# Tuning a nanobody against a bacterial zinc finger protein

The starting design is a nanobody that sits against a largely helical patch of a bacterial zinc finger domain-containing protein, possibly just one domain of it. Every structure and binding effect here comes from computation rather than experiment.

Target sequence: PDPLVDDAAEGEERFVATVRRKPTAIGLLLMDQAVVSGIGNVYRAEILFRARQNPHTPGRDVPGETVRAMWRDWVGLLAIGVETGQMMTMDDLDSEAYRRAMAHRDDRHWVYHRAGLPCRVCGTTVLVEEAAGRKLYWCPRC

Starting nanobody: DVQLQASGGGSVQAGGSLRLSCVASQNINRFYLMGWYRQVPGSQRERVALIVFRITNYAGSVEGRFTISRDNAKNSIYLQMNNLKPEDSAVYYCRAVRYGEYWGQGTQVTVSS

Predicted complex (target, then binder):
């Protein structure tokens, strides 16, 4: 088998197992370098929103399939970021929407830096709070 | 799960052509990045040609010689490689991205002088 494929599968399984052992909130675990390297604050907020996952749920209480889905989502978002140079997290962009998002930060994200604005999905005001020294953006309804 | 199956590699004289195929086990419309990478032993895997949100991107070393395309009905992408050079010799891998990333097994391309 391809070593890159094997390394990816091992990383996924370690992530799922590590998260599901911990009583710490998933929103804090995604920023913990001992759990995962390379998820930054933008991807944390966006991955949680895309998974419809409450950031305050303890890691051990997040369903394993949800944890795995978040990992896979992050791997894909990071791949796009590497190839495009931007942290693109919005779905199903046509070519024009893609070009706008590449040019304008305001069009790139579901929740990050959108505190006080309506959630793009449900209209509920996006919240921001301090979580271990970093701002956590989230939609409380989604 | 997504499986990708790459084929079409082989040996060819410099100046020749090859066409690589990558067949996905799922509808390729769902992926927002698909494309081809290549690797020689001892080097990092390098980008060759990609489709990202339907916009194509080529490595400078292959632009004008290689063409990436897709056929949604066959769940496939292709790499048409023309005017091949010895430095194009490598194992070629296809990649697809959305909700994870998936790699095909490689197909060897060997270009002789």
């Amino acid at each position: 088998p391809d070593p890159l494929v094997d390394d990816a599968a091992e990383g996924e399984e370690r992530f799922v197992a590590t998260v599901r052992r911990k009583p710490t909130a998933i929103g804090l675990l995604l920023m913990d370098q001992a759990v995962v390297s390379g998820i930054g604050n933008v991807y944390r907020a966006e991955i949680l929103f895309r998974a419809r996952q409450n950031p305050h749920t303890p890691g051990r209480d997040v369903p394993g399939e949800t944890v795995r889905a978040m990992w896979r989502d992050w791997v894909g978002l990071l791949a796009i970021g590497v190839e495009t140079g931007q942290m693109m997290t919005m779905d199903d962009l046509d070519s024009e929407a893609y070009r706008r998002a590449m040019a304008h930060r305001d069009d790139r994200h579901w929740v990050y830096h959108r505190a006080g604005l309506p959630c793009r999905v449900c209209g509920t005001t996006v919240l921001v709070e301090e979580a271990a020294g970093r701002k956590l953006y989230w939609c409380p309804r989604c | 799960d997504v499986q990708l199956q790459a084929s079409g590699g082989g040996s060819v004289q410099a100046g020749g052509s090859l066409r690589l195929s990558c067949v996905a086990s799922q509808n390729i419309n769902r992926f927002y990045l698909m494309g081809w990478y290549r690797q020689v032993p001892g080097s990092q895997r390098e980008r060759v040609a990609l489709i990202v949100f339907r916009i194509t991107n080529y490595a400078g070393s292959v632009e004008g010689r290689f063409t990436i395309s897709r056929d949604n009905a066959k769940n496939s992408i292709y790499l048409q490689m023309n005017n091949l050079k010895p430095e194009d010799s490598a194992v070629y891998y296809c990649r697809a991205v959305r909700y994870g990333e998936y790699w095909g097994q490689g197909t060897q391309v060997t270009v002789s002088s």

Residues are numbered sequentially along each chain, not by an antibody scheme.

The target's Glu83 forms salt bridges with the binder's Arg47 and Arg95, accepts a hydrogen bond from Tyr37 and touches Leu33 and Leu50. In CDR1, Tyr32 and Leu33 cover the target's Ile80, while CDR2 brings Phe53 and Ile55 against the target's Tyr98. CDR3 follows the target helix from Arg72 to Ala79 and also reaches Asp92.

Each trial edits the template, meaning the best design so far, and is compared with it.

## Trial 1

The edit p.Leu50Tyr ranks lower. The binder's Leu50, in CDR2, rests against the target's Glu83, and with tyrosine there the complex has no reliable predicted arrangement. The larger ring may crowd the groups around that glutamate.

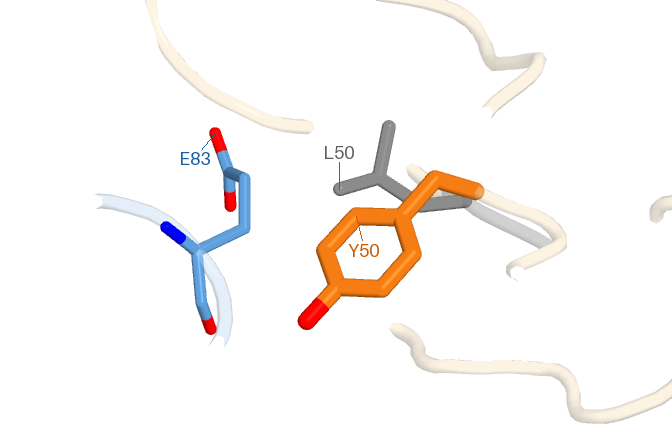
Close-up of p.Leu50Tyr overlaid on the template pose near target Glu83, with the old side chain gray, the new one orange and target residues blue. Throughout, dashed lines are the polar contacts of just the one model drawn; only those that persist from model to model count as bonds in the text.

## Trial 2

Together, p.Leu33Phe/p.Phe53Glu are predicted to diminish binding. Leu33 touches the target's Ile80 and Glu83, and Phe53 its Leu93 and Tyr98; the variant's placement is uncertain. Extra bulk at 33 or a charge against a hydrophobic patch at 53 could be responsible.

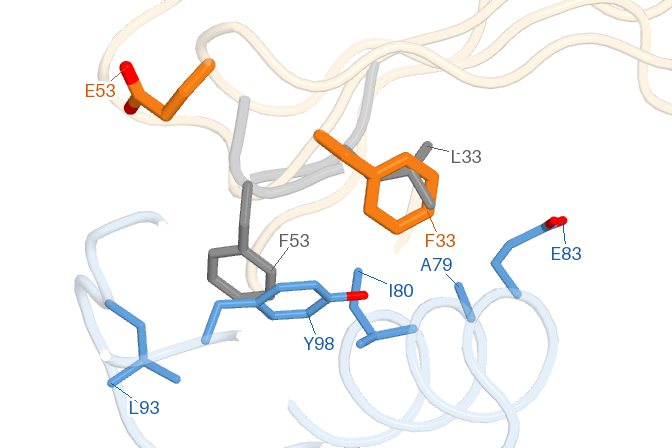
The edits p.Leu33Phe/p.Phe53Glu on the template pose, with target Ile80, Glu83, Leu93 and Tyr98.

## Trial 3

With p.Val97Leu, predicted affinity is lower. Val97 in CDR3 fits against the target's Gly76 and Ala79, whose small size lets it approach the helix closely. The leucine variant finds no convincing pose, perhaps because its side chain is too long for that approach.

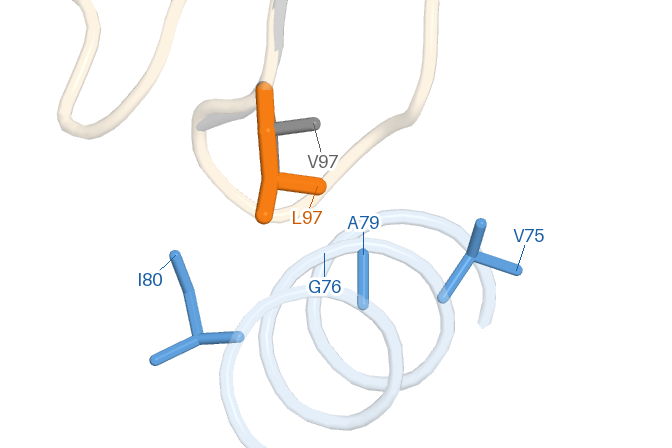
The edit p.Val97Leu on the template pose, beside target Gly76 and Ala79.

## Trial 4

The pair p.Leu33Asn/p.Phe53Trp is predicted to be harmful. Asparagine puts a polar group where leucine meets the target's Ile80, and tryptophan enlarges the ring facing its Leu93 and Tyr98. The new contacts cannot be modelled dependably, and either edit might be the cause.

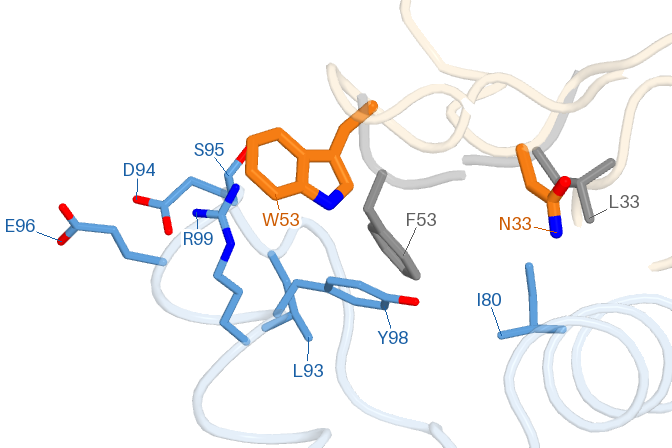
The edits p.Leu33Asn/p.Phe53Trp on the template pose, near target Ile80, Leu93 and Tyr98.

## Trial 5

A variant carrying p.Tyr32Phe/p.Glu101Gly ranks below the template. Tyr32, against the target's Ile80, keeps its ring but loses its hydroxyl; Glu101, against the target's Val75, loses its whole side chain. With the resulting pose in doubt, the two losses cannot be weighed separately.

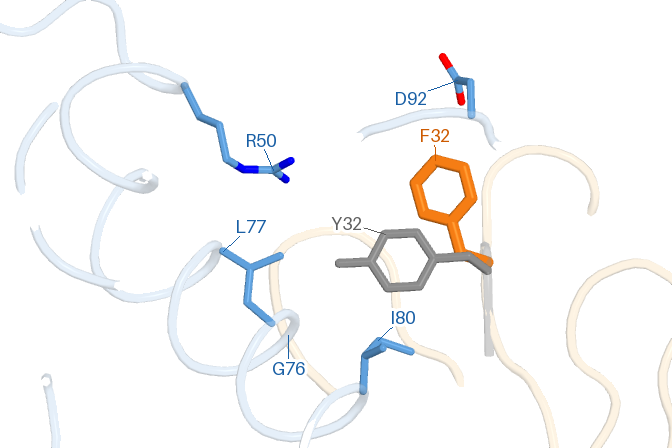
The edit p.Tyr32Phe on the template pose, among target Gly76, Leu77 and Ile80.

## Trial 6

On its own, p.Arg98Thr is predicted to weaken binding. Arg98 in CDR3 makes a salt bridge to the target's Asp92, which short, neutral threonine cannot reproduce. No clear pose emerges, suggesting that this template relies on the bridge.

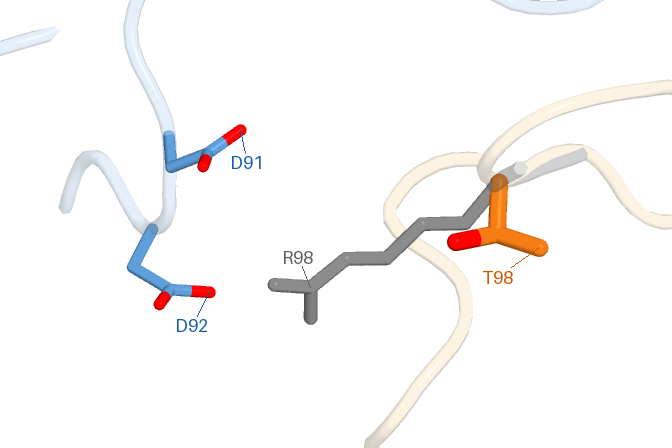
The edit p.Arg98Thr on the template pose, near target Asp91 and Asp92.

## Trial 7

Predicted affinity falls with p.Leu50Arg/p.Tyr99Lys. Leu50 borders the target's Glu83, while Tyr99 only grazes its Arg50, Arg72, Asp73 and Asp91. Positive charges near acids look attractive, but both sites already have arginines nearby, which may offset any gain. The variant cannot be placed reliably.

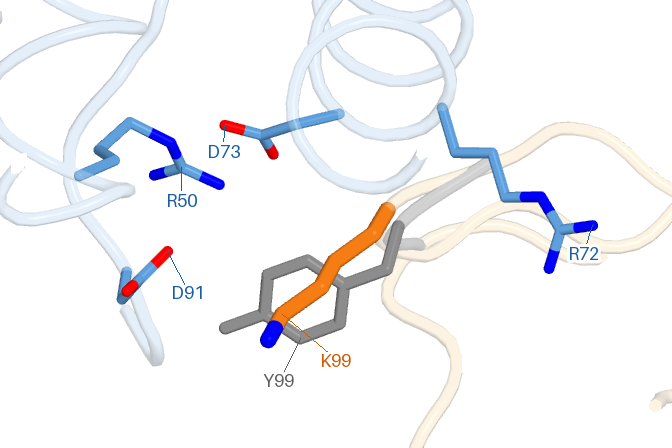
The edit p.Tyr99Lys on the template pose, with target Arg50, Arg72, Asp73 and Asp91.

## Trial 8

Combining p.Ile55Thr/p.Gly100Val gives a lower rank. Ile55 leans on the target's Tyr98, and Gly100 makes a backbone-to-backbone hydrogen bond with its Arg72. Threonine changes the first contact, and branched valine could restrict the backbone needed for the second, but the pose is too uncertain to tell.

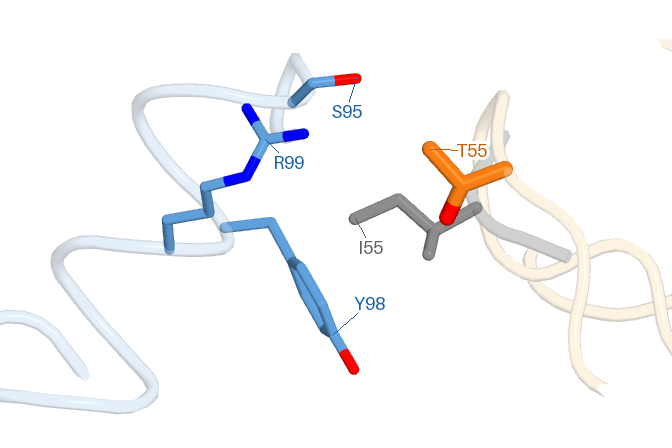
The edit p.Ile55Thr on the template pose, beside target Ser95, Tyr98 and Arg99.

## Trial 9

The edits p.Leu33Tyr/p.Arg98Asp are predicted to be harmful. Tyrosine adds bulk beside the target's Ile80 and Glu83, and aspartate swaps the salt bridge to its Asp92 for likely repulsion. No trustworthy pose results. Removing Arg98 is already unfavorable in trial 6, so this says little about position 33.

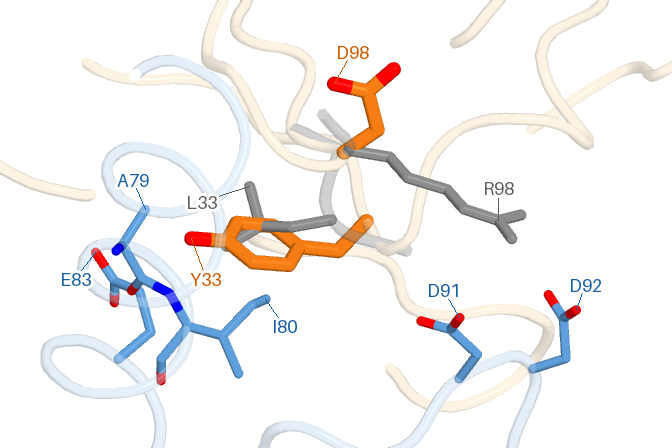
The edits p.Leu33Tyr/p.Arg98Asp on the template pose, with target Ile80, Glu83, Asp91 and Asp92.

## Trial 10

The edit p.Val52Ile is predicted to boost binding. Val52 in CDR2 only brushes the target's Thr84 and Tyr98, whereas isoleucine settles against both and against Glu83. One extra carbon appears to fill a gap while keeping the branched, hydrophobic character. This variant becomes the template.

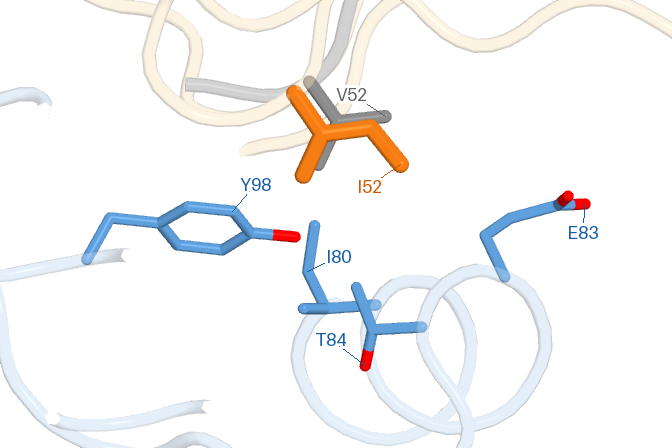
The edit p.Val52Ile among target Ile80, Glu83, Thr84 and Tyr98.

## Trial 11

With p.Ile52Asn/p.Glu101Met, predicted affinity is far lower. Ile52 contacts the target's Glu83, Thr84 and Tyr98, and Glu101 its Val75; the variant has no dependable pose. A polar amide in place of snug hydrophobic packing is a plausible cause, though methionine may contribute.

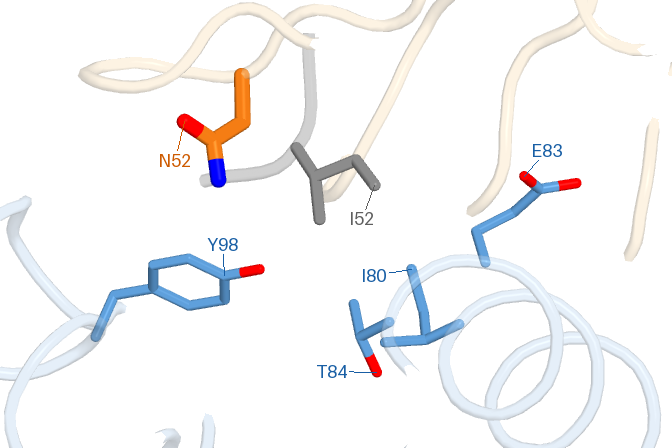
The edit p.Ile52Asn on the template pose, with target Glu83, Thr84 and Tyr98.

## Trial 12

The edit p.Tyr99Leu ranks lower. In this template, the binder's Tyr99 lies against the target's Asp73, and leucine keeps that contact. The contacts do not explain the drop, although tyrosine may suit the charged surroundings better than a purely hydrocarbon side chain.

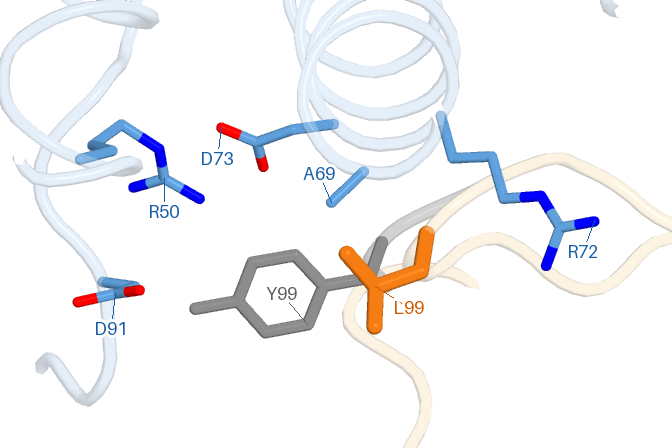
The edit p.Tyr99Leu near target Arg72, Asp73 and Asp91.

## Trial 13

Predicted affinity is much higher with p.Ile55Ala, which joins the template. Ile55 touches the target's Tyr98 and Arg99; alanine touches Ser95 and Tyr98, and the binder shifts.

The binder's Tyr32 trades a hydrogen bond to the target's Asp91 for one to Asp73, and gains packing against Asp73 and Gly76. Meanwhile, Ile52 leaves the target's Thr84, and Phe53 leaves its Tyr98. Trimming the side chain seems to let the whole nanobody seat better. Threonine in trial 8 is also smaller, but remains branched and comes with another edit.

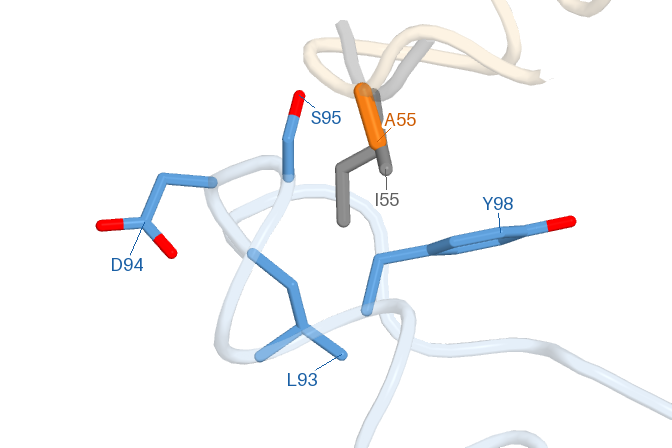
The edit p.Ile55Ala beside target Ser95 and Tyr98, with the old binder laid onto the new pose.

## Trial 14

The pair p.Gly100Arg/p.Glu101Ser is predicted to be neutral, and the template stays. In the shifted pose, neither original residue holds a steady target contact. Arginine just skims the target's Ala8 and Val75, and serine stays unengaged. A new hydrogen bond from the binder's Asn57 to the target's Tyr98 brings no clear net gain.

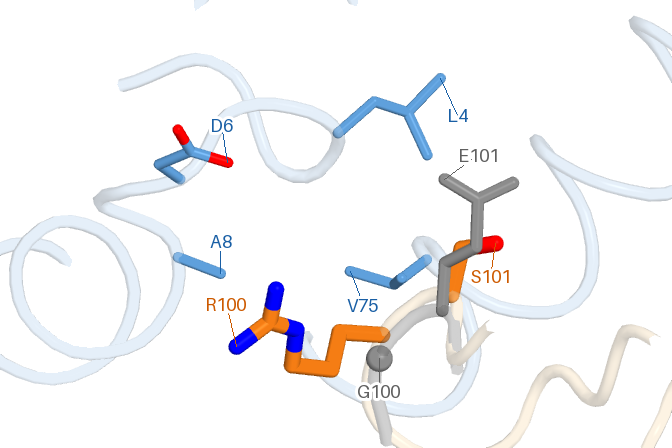
The edits p.Gly100Arg/p.Glu101Ser near target Ala8 and Val75.

## Trial 15

Together, p.Arg98Thr/p.Gly100Arg are predicted to be helpful, and both carry forward. Arg98 now only brushes the target's Arg72 and Gly76, and threonine similarly brushes Val75 and Gly76. Position 100 has no steady contact before or after.

These contacts do not explain the gain, and neither edit is isolated on this template. Unlike in trial 6, however, Arg98 has no salt bridge to lose, which may be why threonine is now acceptable.

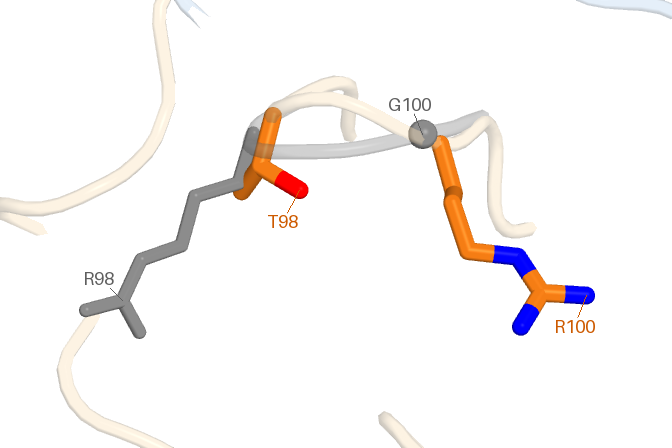
The edits p.Arg98Thr/p.Gly100Arg, with no target residue close enough to be drawn.

## Trial 16

The edit p.Arg54Lys leaves predicted affinity about the same, so the template keeps arginine. Both side chains rest against the target's Asp92 from CDR2. Being long and positively charged, they probably serve equally well there.

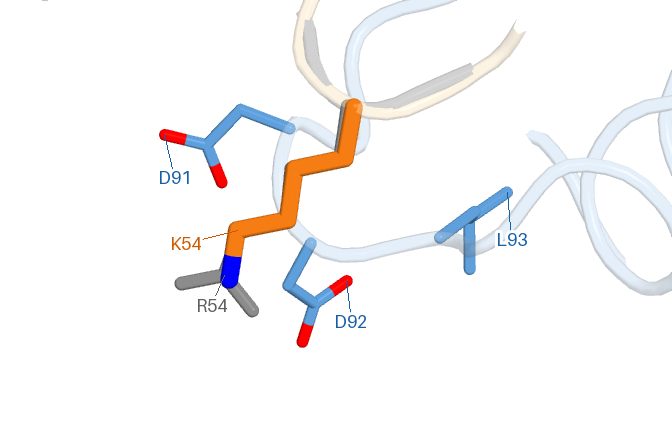
The edit p.Arg54Lys beside target Asp91, Asp92 and Leu93.

## Trial 17

The edit p.Tyr32Leu is predicted to diminish binding. Tyr32 hydrogen-bonds to the target's Asp73 and lies across Asp73, Gly76, Leu77 and Ile80. Leucine retains only Gly76 and Ile80, so the drop likely reflects losing both the hydroxyl and the broad ring.

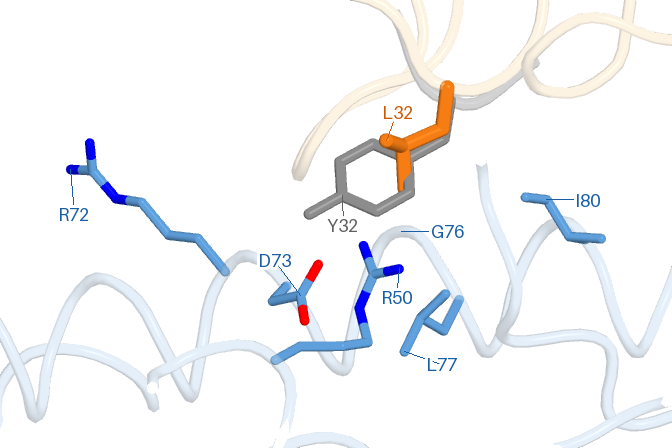
The edit p.Tyr32Leu with target Asp73, Gly76, Leu77 and Ile80.

## The final design and what the target favors

The best design comes from trial 15 and carries p.Val52Ile/p.Ile55Ala/p.Arg98Thr/p.Gly100Arg. It ranks far above the start, with a confidently predicted interface.

Final nanobody: DVQLQASGGGSVQAGGSLRLSCVASQNINRFYLMGWYRQVPGSQRERVALIIFRATNYAGSVEGRFTISRDNAKNSIYLQMNNLKPEDSAVYYCRAVTYREYWGQGTQVTVSS

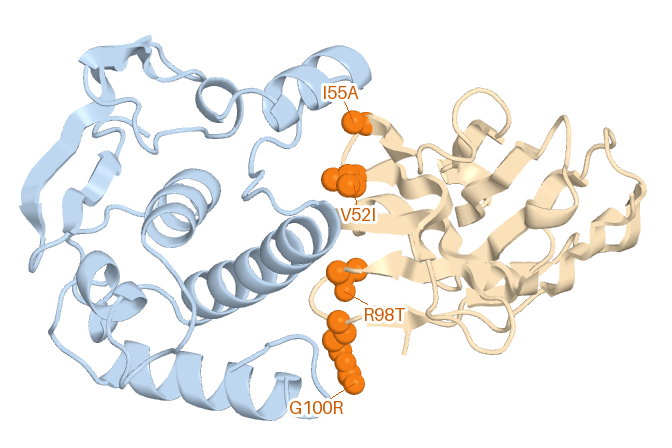
The whole final complex, with the target pale blue, the binder pale orange and side chains that differ from the start as orange spheres.

The predictions favor a binder that grips the target helix from Asp73 to Glu83. Tyrosine at binder position 32 supplies both a flat surface and a hydrogen bond to Asp73. The target's Glu83 takes a salt bridge from Arg95 and a hydrogen bond from Tyr37, flanked by Leu33 and Leu50. In CDR3, compact Val97 suits the target's Ala79, and Tyr99 covers its Arg72 and Val75.

In CDR2, they favor hydrophobic side chains of carefully matched size. Ile52 meets the target's Ile80 and Tyr98, and Phe53 its Leu77, Ile80, Met90 and Asp91. Small Ala55 sits by the target's Ser95, to which Thr56 hydrogen-bonds. Position 54 accepts arginine or lysine, while Thr98 and Arg100 are supported only as a pair in the shifted pose.

The predictions disfavor extra bulk at 50 or 97, leucine at 32 or 99 and, less certainly, polar replacements at 33, 52 or 53, which appear only in paired edits. They also caution against removing a salt bridge while the current pose still uses it.